Client: The target is an SMI1/KNR4 family protein from Planctomycetia: MAFVKLLPPEGGAPLSVADVIRRLADEFAEVHADPDAGQDHVAGMIAATLRFSDALPGKWERLARLQSVQHAAVCVSFGDDLGNVAACCVMPDSELFFGSPDEVDGPAWPLVERAASALGYRVDAG

The starting nanobody is: QVQLQESGGGLVQAGGSLRLSCAASGHTFSVYGMGWFRQAPGKEREFVGAIFLSGGFASYADSVKDRFTISRDNAKNTVYLEMNNLKPEDTAVYYCAASFSFFYIGVGEEDYDYWGQGTQVTVSS

In silico complex, binder last:
């Protein structure tokens, strides 16, 4: 299962999680960091997904995705002036995990690129 | 399948308030995001606002910002649209929509997987 990720620059020092959040807040007019810890937010999404019917297409892939980011330090949402919102999980090593390429293709992609530019991070599209 | 049912529409005077509900039913009852759209007579359907169900982040179209509030009750699998200071231009059929995307909610109809049947809101002058 592939994620679109933002990674520190090769040969450069990674930002702290706090610095990632600060730079995103400087770049985007509206930034929301989940007031629960990242682990609590992801656990809530896992619990919600488990309530889906077992026959729902993609249920188990969604669970695997959520479990792979269960150690996120924080989950952050930010949006453009049209109302589109992207979310990502910021890991303790300051890597940012967005959805799969199919989920972020289209209107979400400019948000990912703006975030990469604001952080000085590189995009790894898998 | 997820089934969405809007309720709470009706006739209200300008300046008044109304609360719409959108209940998700069937065997699967949590989605990652819910959106509200509306369609006025003779116009294209337009984005009103959306909310991530787990994190509670809500986004709004400029025309309704500060007057409308989206909230959720995850125990009831229900999302609400609280509309205050209603104006005649808010008259429309209001639709709720649901998305299974964890990482993105958008303003486009194509970003949503399931749709309700709509509820009429009429704001008289």
């Amino acid at each position: 299962m592939a994620f679109v990720k933002l990674l520190p620059p090769e040969g450069g020092a990674p930002l702290s999680v706090a610095d990632v959040i600060r730079r995103l807040a400087d770049e985007f007019a509206e930034v929301h960091a989940d007031p629960d810890a990242g682990q609590d937010h992801v656990a809530g999404m896992i619990a919600a997904t488990l309530r889906f019917s077992d026959a729902l297409p993609g249920k188990w892939e969604r669970l695997a995705r959520l479990q792979s980011v269960q150690h996120a330090a924080v989950c952050v949402s930010f949006g453009d002036d049209l109302g589109n919102v992207a979310a990502c999980c910021v890991m303790p090593d300051s890597e940012l995990f967005f959805g799969s390429p199919d989920e972020v293709d289209g209107p979400a992609w400019p948000l990912v690129e703006r975030a990469a530019s604001a952080l000085g991070y590189r995009v790894d599209a898998g | 399948q997820v089934q969405l049912q809007e309720s709470g529409g009706g006739l209200v005077q300008a300046g008044g308030s109304l609360r719409l509900s959108c209940a998700a039913s069937g065997h699967t009852f949590s989605v990652y995001g819910m959106g509200w759209f509306r369609q006025a007579p003779g116009k294209e359907r337009e984005f009103v606002g959306a909310i991530f169900l787990s994190g509670g982040f809500a986004s709004y179209a400029d025309s309704v910002k500060d007057r409308f509030t989206i909230s959720r009750d995850n125990a009831k699998n229900t999302v609400y649209l609280e509309m205050n200071n209603l104006k005649p231009e808010d008259t429309a059929v209001y639709y709720c929509a649901a998305s299974f995307s964890f990482f993105y909610i958008g303003v486009g109809e194509e970003d949503y997987d399931y749709w309700g049947q709509g509820t009429q809101v009429t704001v008289s002058s």

Consultant: All the structures and binding outcomes here come from computation, not from measurement.

Client: The first step makes Tyr32→Trp and Tyr104→Ile in the binder. What happens?

Consultant: Tyr32 in CDR1 grazes target Thr49. Tyr104 in CDR3 hydrogen-bonds to target Asn84 and rests against it, Val85, Pro107 and Ala108. The pair is predicted to be very damaging, leaving no reliable binding pose. Isoleucine cannot supply tyrosine's side-chain hydrogen bond, though the bulky tryptophan may also contribute.

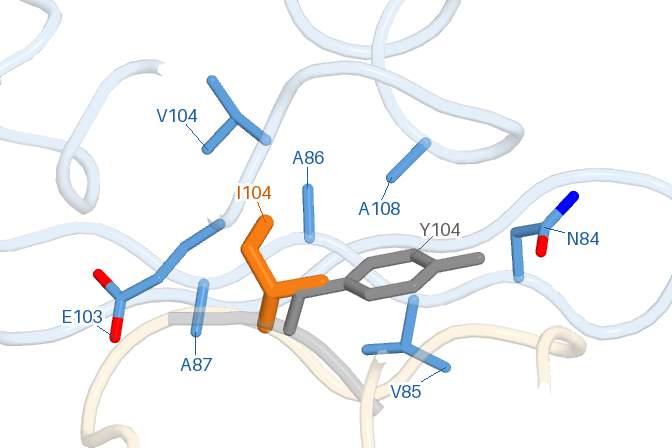
Tyr104→Ile near target Asn84, Val85 and Ala108, with the old side chain gray, the new one orange and target residues blue. Each close-up shows one of several predicted models, with close polar atoms joined by dashes; the text follows the consensus of the predictions, so the two can differ.

Client: What about Phe29→Tyr, Ser54→Phe and Phe102→Leu?

Consultant: Phe29 in CDR1 has no steady contact, Ser54 in CDR2 brushes target His41, and Phe102 in CDR3 lies against target Met45, Leu66 and Cys89. This scores below the baseline, still the starting design, and its placement is uncertain. Leucine may fill that hydrophobic patch less well, or the new ring at 54 may crowd it.

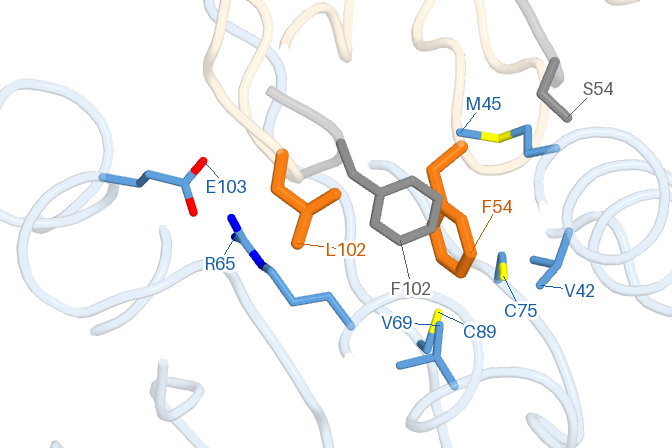
Phe102→Leu and Ser54→Phe with target Val42, Met45, Cys75 and Cys89.

Client: And Phe103→Lys alone?

Consultant: Phe103 in CDR3 pairs its backbone with target Ala87 and covers target Phe98 and Gly99. Lysine scores far below the baseline, with no dependable pose. It could in principle keep the backbone bond, so the likely trouble is putting a charge where an aromatic ring sits against the target's strand.

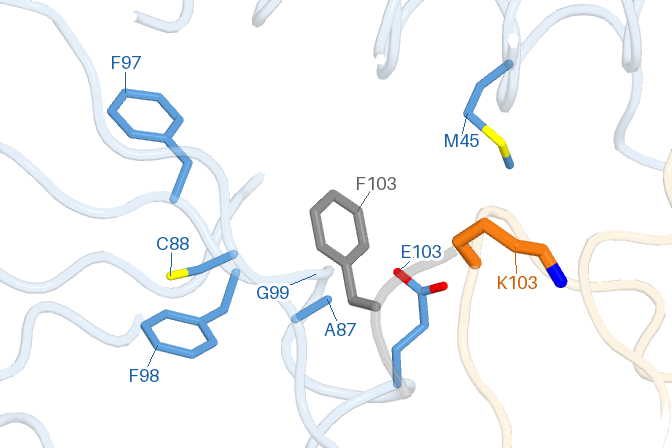
Phe103→Lys overlaid on the earlier pose, with target Ala87, Phe98 and Gly99.

Client: How do Phe102→Asn and Ile105→Trp fare?

Consultant: Phe102 occupies the patch around target Met45, while Ile105 in CDR3 shares a backbone hydrogen bond with target Val85. The step is predicted to be damaging, and no clear arrangement emerges. Polar asparagine may suit that greasy patch poorly, and tryptophan could disturb the backbone pairing.

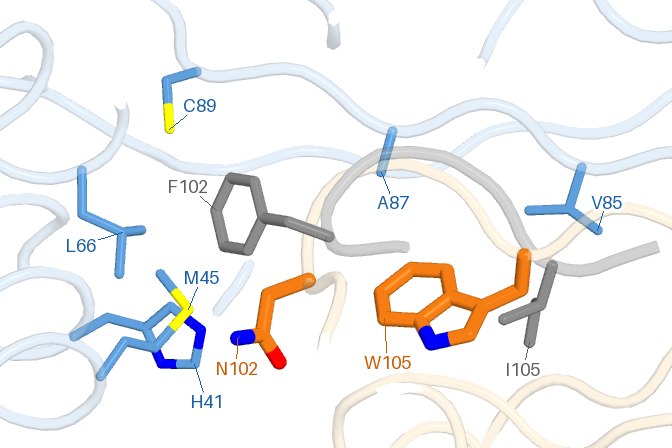
Phe102→Asn and Ile105→Trp with target Met45, Leu66 and Val85.

Client: What comes of Phe57→Lys, Phe102→Ser and Val107→Leu?

Consultant: Phe57 in CDR2 meets target His32, Ser77 and Val85, and Phe102 has its hydrophobic patch. Val107 in CDR3 fits against target Gly83 and Asn84, its backbone hydrogen-bonding to the latter. The variant scores far below the baseline and cannot be placed confidently. Losing two aromatic contacts is a plausible cause, but any of the three changes could matter.

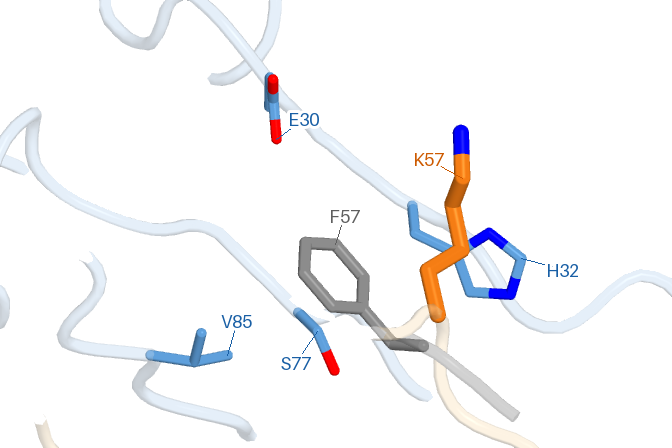
Phe57→Lys overlaid on the earlier pose, with target His32, Ser77 and Val85.

Client: What does Phe57→Leu do by itself?

Consultant: It replaces that same ring beside target His32, Ser77 and Val85. The change is predicted to be advantageous and joins the baseline. On the target, leucine gives up His32, keeps Ser77 and Val85, and adds Glu30 and Phe78, while its backbone hydrogen-bonds to Ser77. A smaller hydrophobic side chain may let the loop settle closer to these strands.

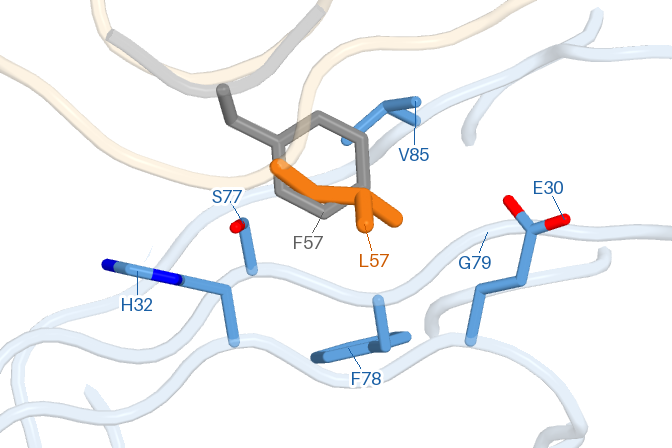
Phe57→Leu with target Glu30, His32, Ser77 and Phe78.

Client: How about Ser30→Arg, Gly56→Arg and Tyr104→Phe?

Consultant: Ser30 in CDR1 skims target Ala48, Arg51 and Phe52, Gly56 in CDR2 skims target His32 and Ser77, and Tyr104 bonds to target Asn84. Together the changes score far below the new baseline, without a trustworthy pose. The missing tyrosine hydroxyl could be responsible, as could two long, charged side chains replacing small residues.

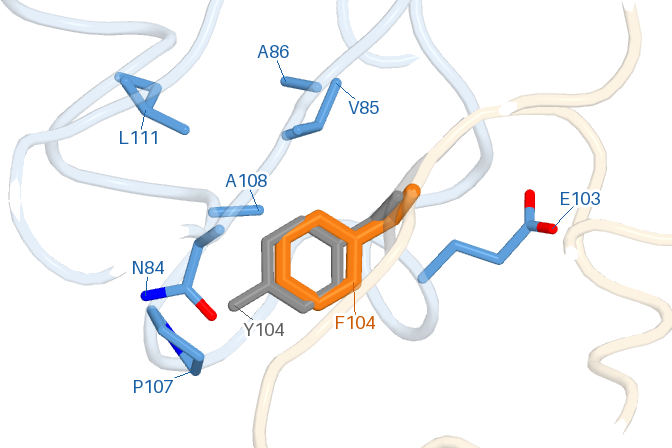
Tyr104→Phe with target Asn84, Pro107 and Ala108.

Client: And Ser59→Val with Gly106→Ser?

Consultant: Ser59 in CDR2 hydrogen-bonds to the backbone of target Gly83, and Gly106 in CDR3 lightly touches target Asn84. This is predicted to be severely damaging, and the binding geometry is unresolved. Valine lacks the hydroxyl for that bond, while replacing glycine may restrict the loop. The two effects cannot be separated here.

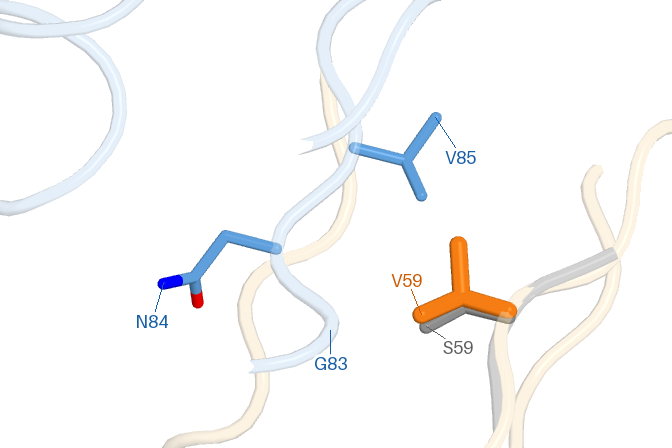
Ser59→Val overlaid on the earlier pose, with target Gly83, Asn84 and Val85.

Client: What happens with Gly56→Trp?

Consultant: Gly56 only just reaches target His32 and Ser77. Tryptophan scores below the baseline. It finds target His41, Cys75 and Ala87, and binder Phe102 and Phe103 pick up target His41 and Phe3, respectively. However, binder Leu57 loses its bond to target Ser77 and its contact with Phe78, and binder Ile105 stops packing against target Val85. The large ring seems to gain contacts by unseating more useful ones.

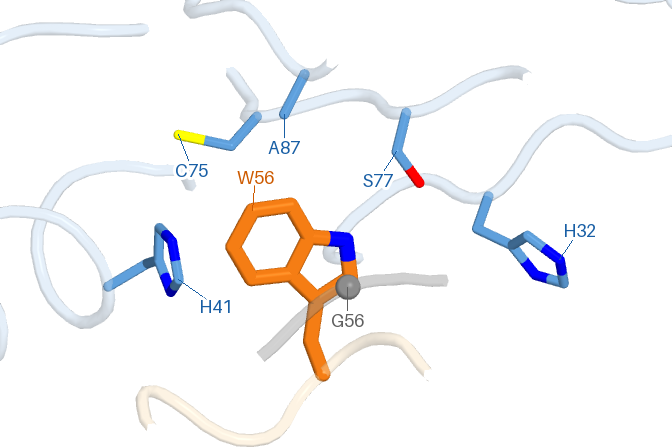
Gly56→Trp with target His41, Cys75 and Ala87.

Client: And Ser54→Leu?

Consultant: In the current baseline, Ser54 sits against target Met45. Leucine is predicted to be highly damaging, with no convincing pose. A neighboring methionine might seem to invite a hydrophobic partner, but there is probably too little room, which would also fit the earlier step with phenylalanine here.

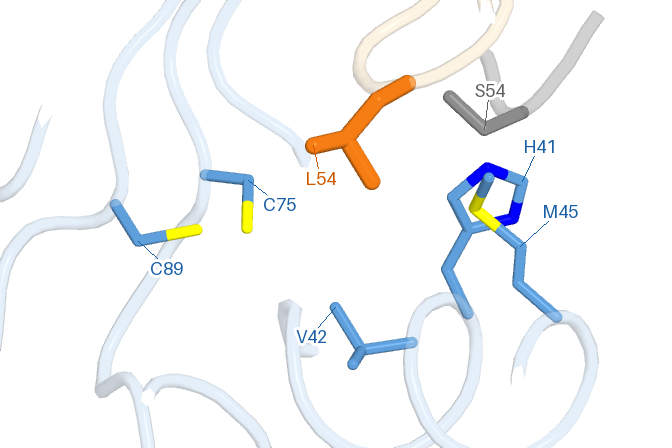
Ser54→Leu with target His41, Val42 and Met45.

Client: Where do Gly56→Thr and Val107→Trp lead?

Consultant: Gly56 lies near target His32 and Ser77, and Val107 against target Gly83 and Asn84. The result scores far below the baseline, and its contacts cannot be assigned reliably. Both changes add bulk close to the target's strands, so crowding at either site is possible.

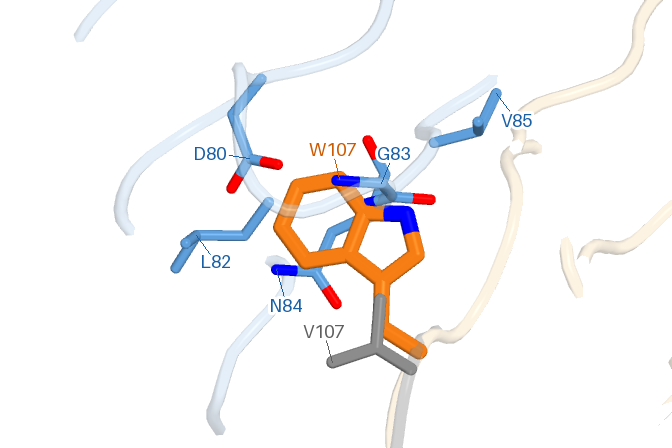
Val107→Trp overlaid on the earlier pose, with target Leu82, Gly83 and Asn84.

Client: What about Val107→Leu on its own?

Consultant: Valine provides the contact with target Gly83 and the backbone bond to target Asn84. Leucine is predicted to be very damaging and leaves the pose undetermined. Both are hydrophobic, so shape probably matters: valine is shorter and branches right next to the backbone.

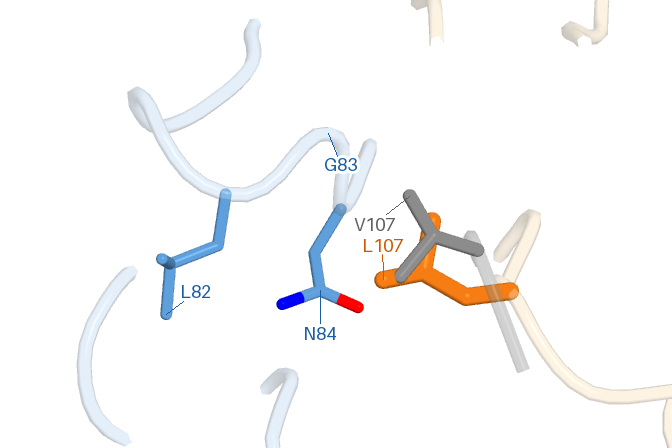
Val107→Leu with target Leu82, Gly83 and Asn84.

Client: And Val107→Gln?

Consultant: The same contacts with target Gly83 and Asn84 are involved. Glutamine also scores far below the baseline, with no settled pose. Polar and nonpolar replacements both fare badly, suggesting that this spot needs valine's compact shape.

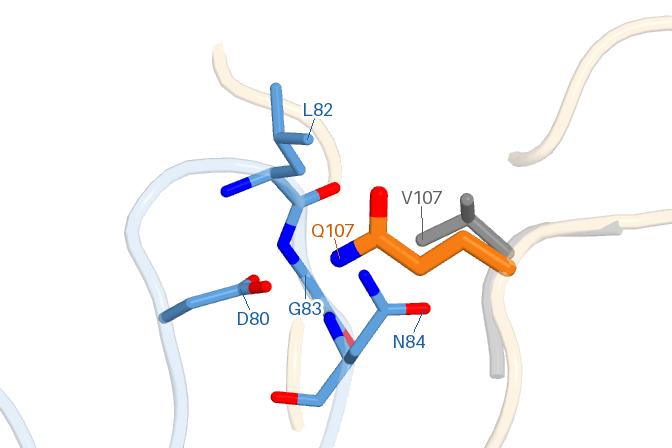
Val107→Gln overlaid on the earlier pose, with target Asp80, Gly83 and Asn84.

Client: How do Phe29→Ile and Ser30→Gln compare?

Consultant: Binder Phe29 now grazes target Arg51, and Ser30 brushes target Ala48, Arg51 and Phe52. The pair is predicted to be tolerated, scoring about level with the baseline, and is not kept. Ile29 reaches target Leu56, Gln30 meets target Phe52, and binder Tyr104 adds target Leu111. These extra contacts bring no clear benefit, perhaps because they lie at the interface's edge.

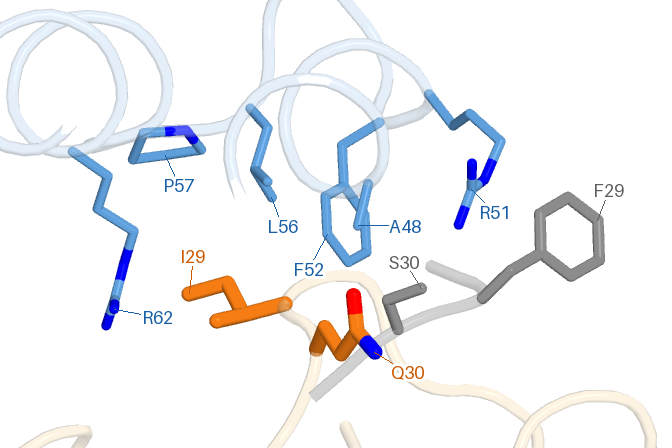
Phe29→Ile and Ser30→Gln with target Arg51, Phe52 and Leu56.

Client: What about Tyr32→Ile with Ser101→Asn?

Consultant: In this baseline, Tyr32 hydrogen-bonds to target Thr49 and leans on it and target Phe52. Ser101 in CDR3 scarcely reaches target Glu103. The step scores above the baseline, and both changes carry forward. Ile32 retains only target Phe52, while Asn101 lies against target Glu103 and hydrogen-bonds to its backbone. The longer reach of the amide may explain the gain, though neither change is tested alone.

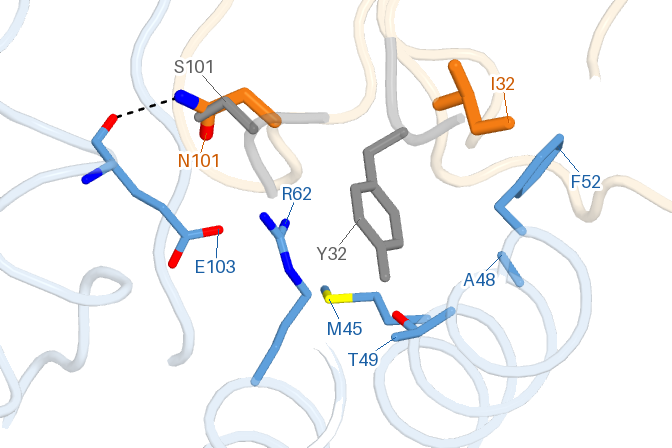
Tyr32→Ile and Ser101→Asn with target Thr49, Phe52 and Glu103.

Client: What follows from Ile32→Tyr, Leu57→Lys and Asn101→Ser?

Consultant: Ile32 touches target Phe52, Asn101 bonds to target Glu103, and Leu57 spans target Glu30, Ser77, Phe78 and Val85. The combination scores far below the baseline and yields no credible pose. It undoes the previous gain, and lysine may also be a poor match for the partly hydrophobic surface facing position 57, despite the nearby glutamate.

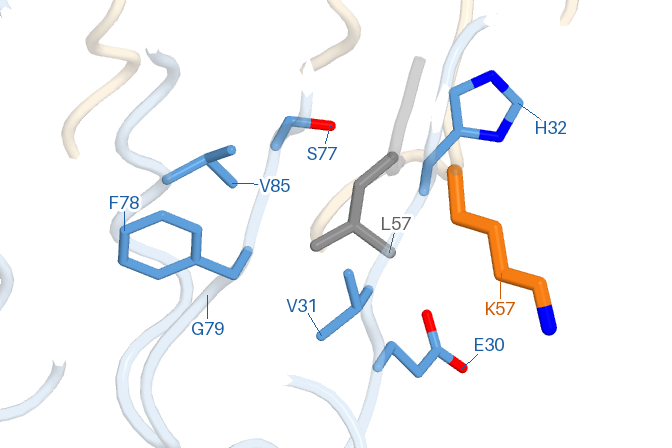
Leu57→Lys overlaid on the earlier pose, with target Glu30, Ser77 and Val85.

Client: And Val31→Ile?

Consultant: Val31 in CDR1 nestles against target Gly44 and Met45. The change is predicted to be strongly damaging, with the binder's position left uncertain. Isoleucine adds just one carbon, which suggests a very close fit against this helix.

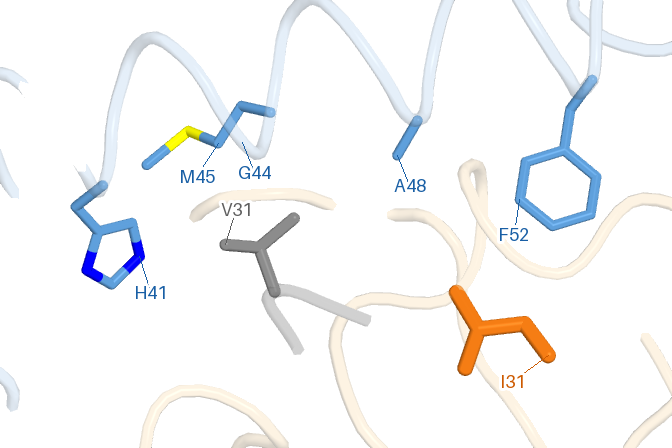
Val31→Ile overlaid on the earlier pose, with target Gly44, Met45 and Ala48.

Client: What do Leu57→Phe, Glu110→Gly and Asp111→Ile give?

Consultant: Leu57 contacts target Glu30, Ser77, Phe78 and Val85, with a backbone bond to Ser77. Glu110 and Asp111 in CDR3 have no lasting target contact. The step is predicted to be advantageous and becomes the baseline. Phe57 keeps those neighbors and regains target His32, but loses the bond. Binder framework residue Phe47 now meets target Gly83, while Tyr104 lets go of target Val85. Positions 110 and 111 still make no steady contact. Since leucine scores above phenylalanine earlier, the contacts do not readily explain this gain. Removing two negative charges may help against an acidic target, or the loop may shift.

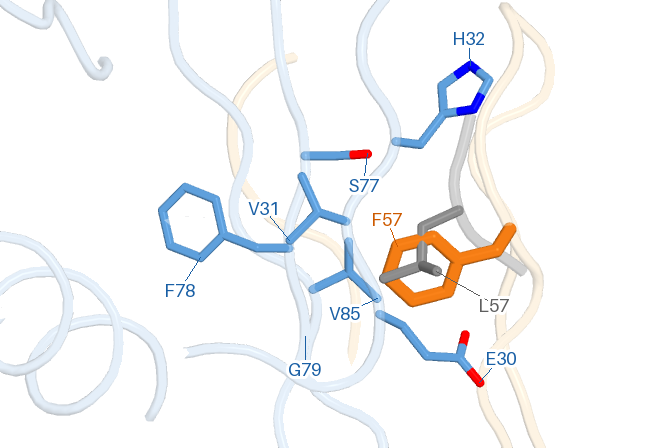
Leu57→Phe with target Glu30, His32, Ser77 and Phe78.

Client: Which design is best overall?

Consultant: This last baseline, which scores far above the start, with moderate confidence in its predicted interface. It carries Tyr32→Ile, Ser101→Asn, Glu110→Gly and Asp111→Ile, with position 57 back to phenylalanine.

Its sequence is: QVQLQESGGGLVQAGGSLRLSCAASGHTFSVIGMGWFRQAPGKEREFVGAIFLSGGFASYADSVKDRFTISRDNAKNTVYLEMNNLKPEDTAVYYCAASFNFFYIGVGEGIYDYWGQGTQVTVSS

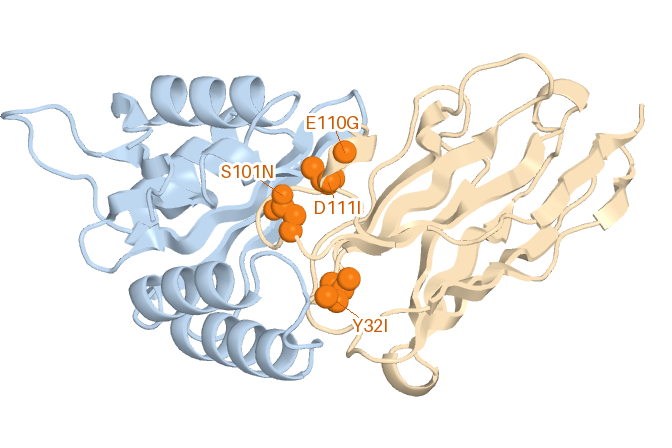
The final complex, with the target pale blue, the binder pale orange and side chains that differ from the start as orange spheres.

Client: So what does this target want from a binder?

Consultant: The predictions favor a CDR3 that pairs its backbone with the target's strand, Phe103 with target Ala87 and Ile105 with target Val85. Aromatic side chains surround that pairing: Phe100 on target Phe52 and Leu56, Phe102 on target Met45 and Leu66, and Phe103 on target Phe98. The best design also has hydrogen bonds from Tyr104, Ser59 and Asn101 to target Asn84, Gly83 and Glu103, respectively, although those binder positions only ever change in combination.

In CDR2, binder Phe52 rests on target Val85 and Ala87, and position 57 favors leucine or phenylalanine, perhaps depending on the surrounding sequence. Ile32 and uncharged residues at 110 and 111 belong to favorable steps, with their individual value unknown.

The predictions argue against lysine at 103, and less directly against lysine at 57 or small polar residues at 102. They also disfavor extra bulk at binder Val31, Ser54, Gly56 and Val107, where a close fit appears to depend on staying compact.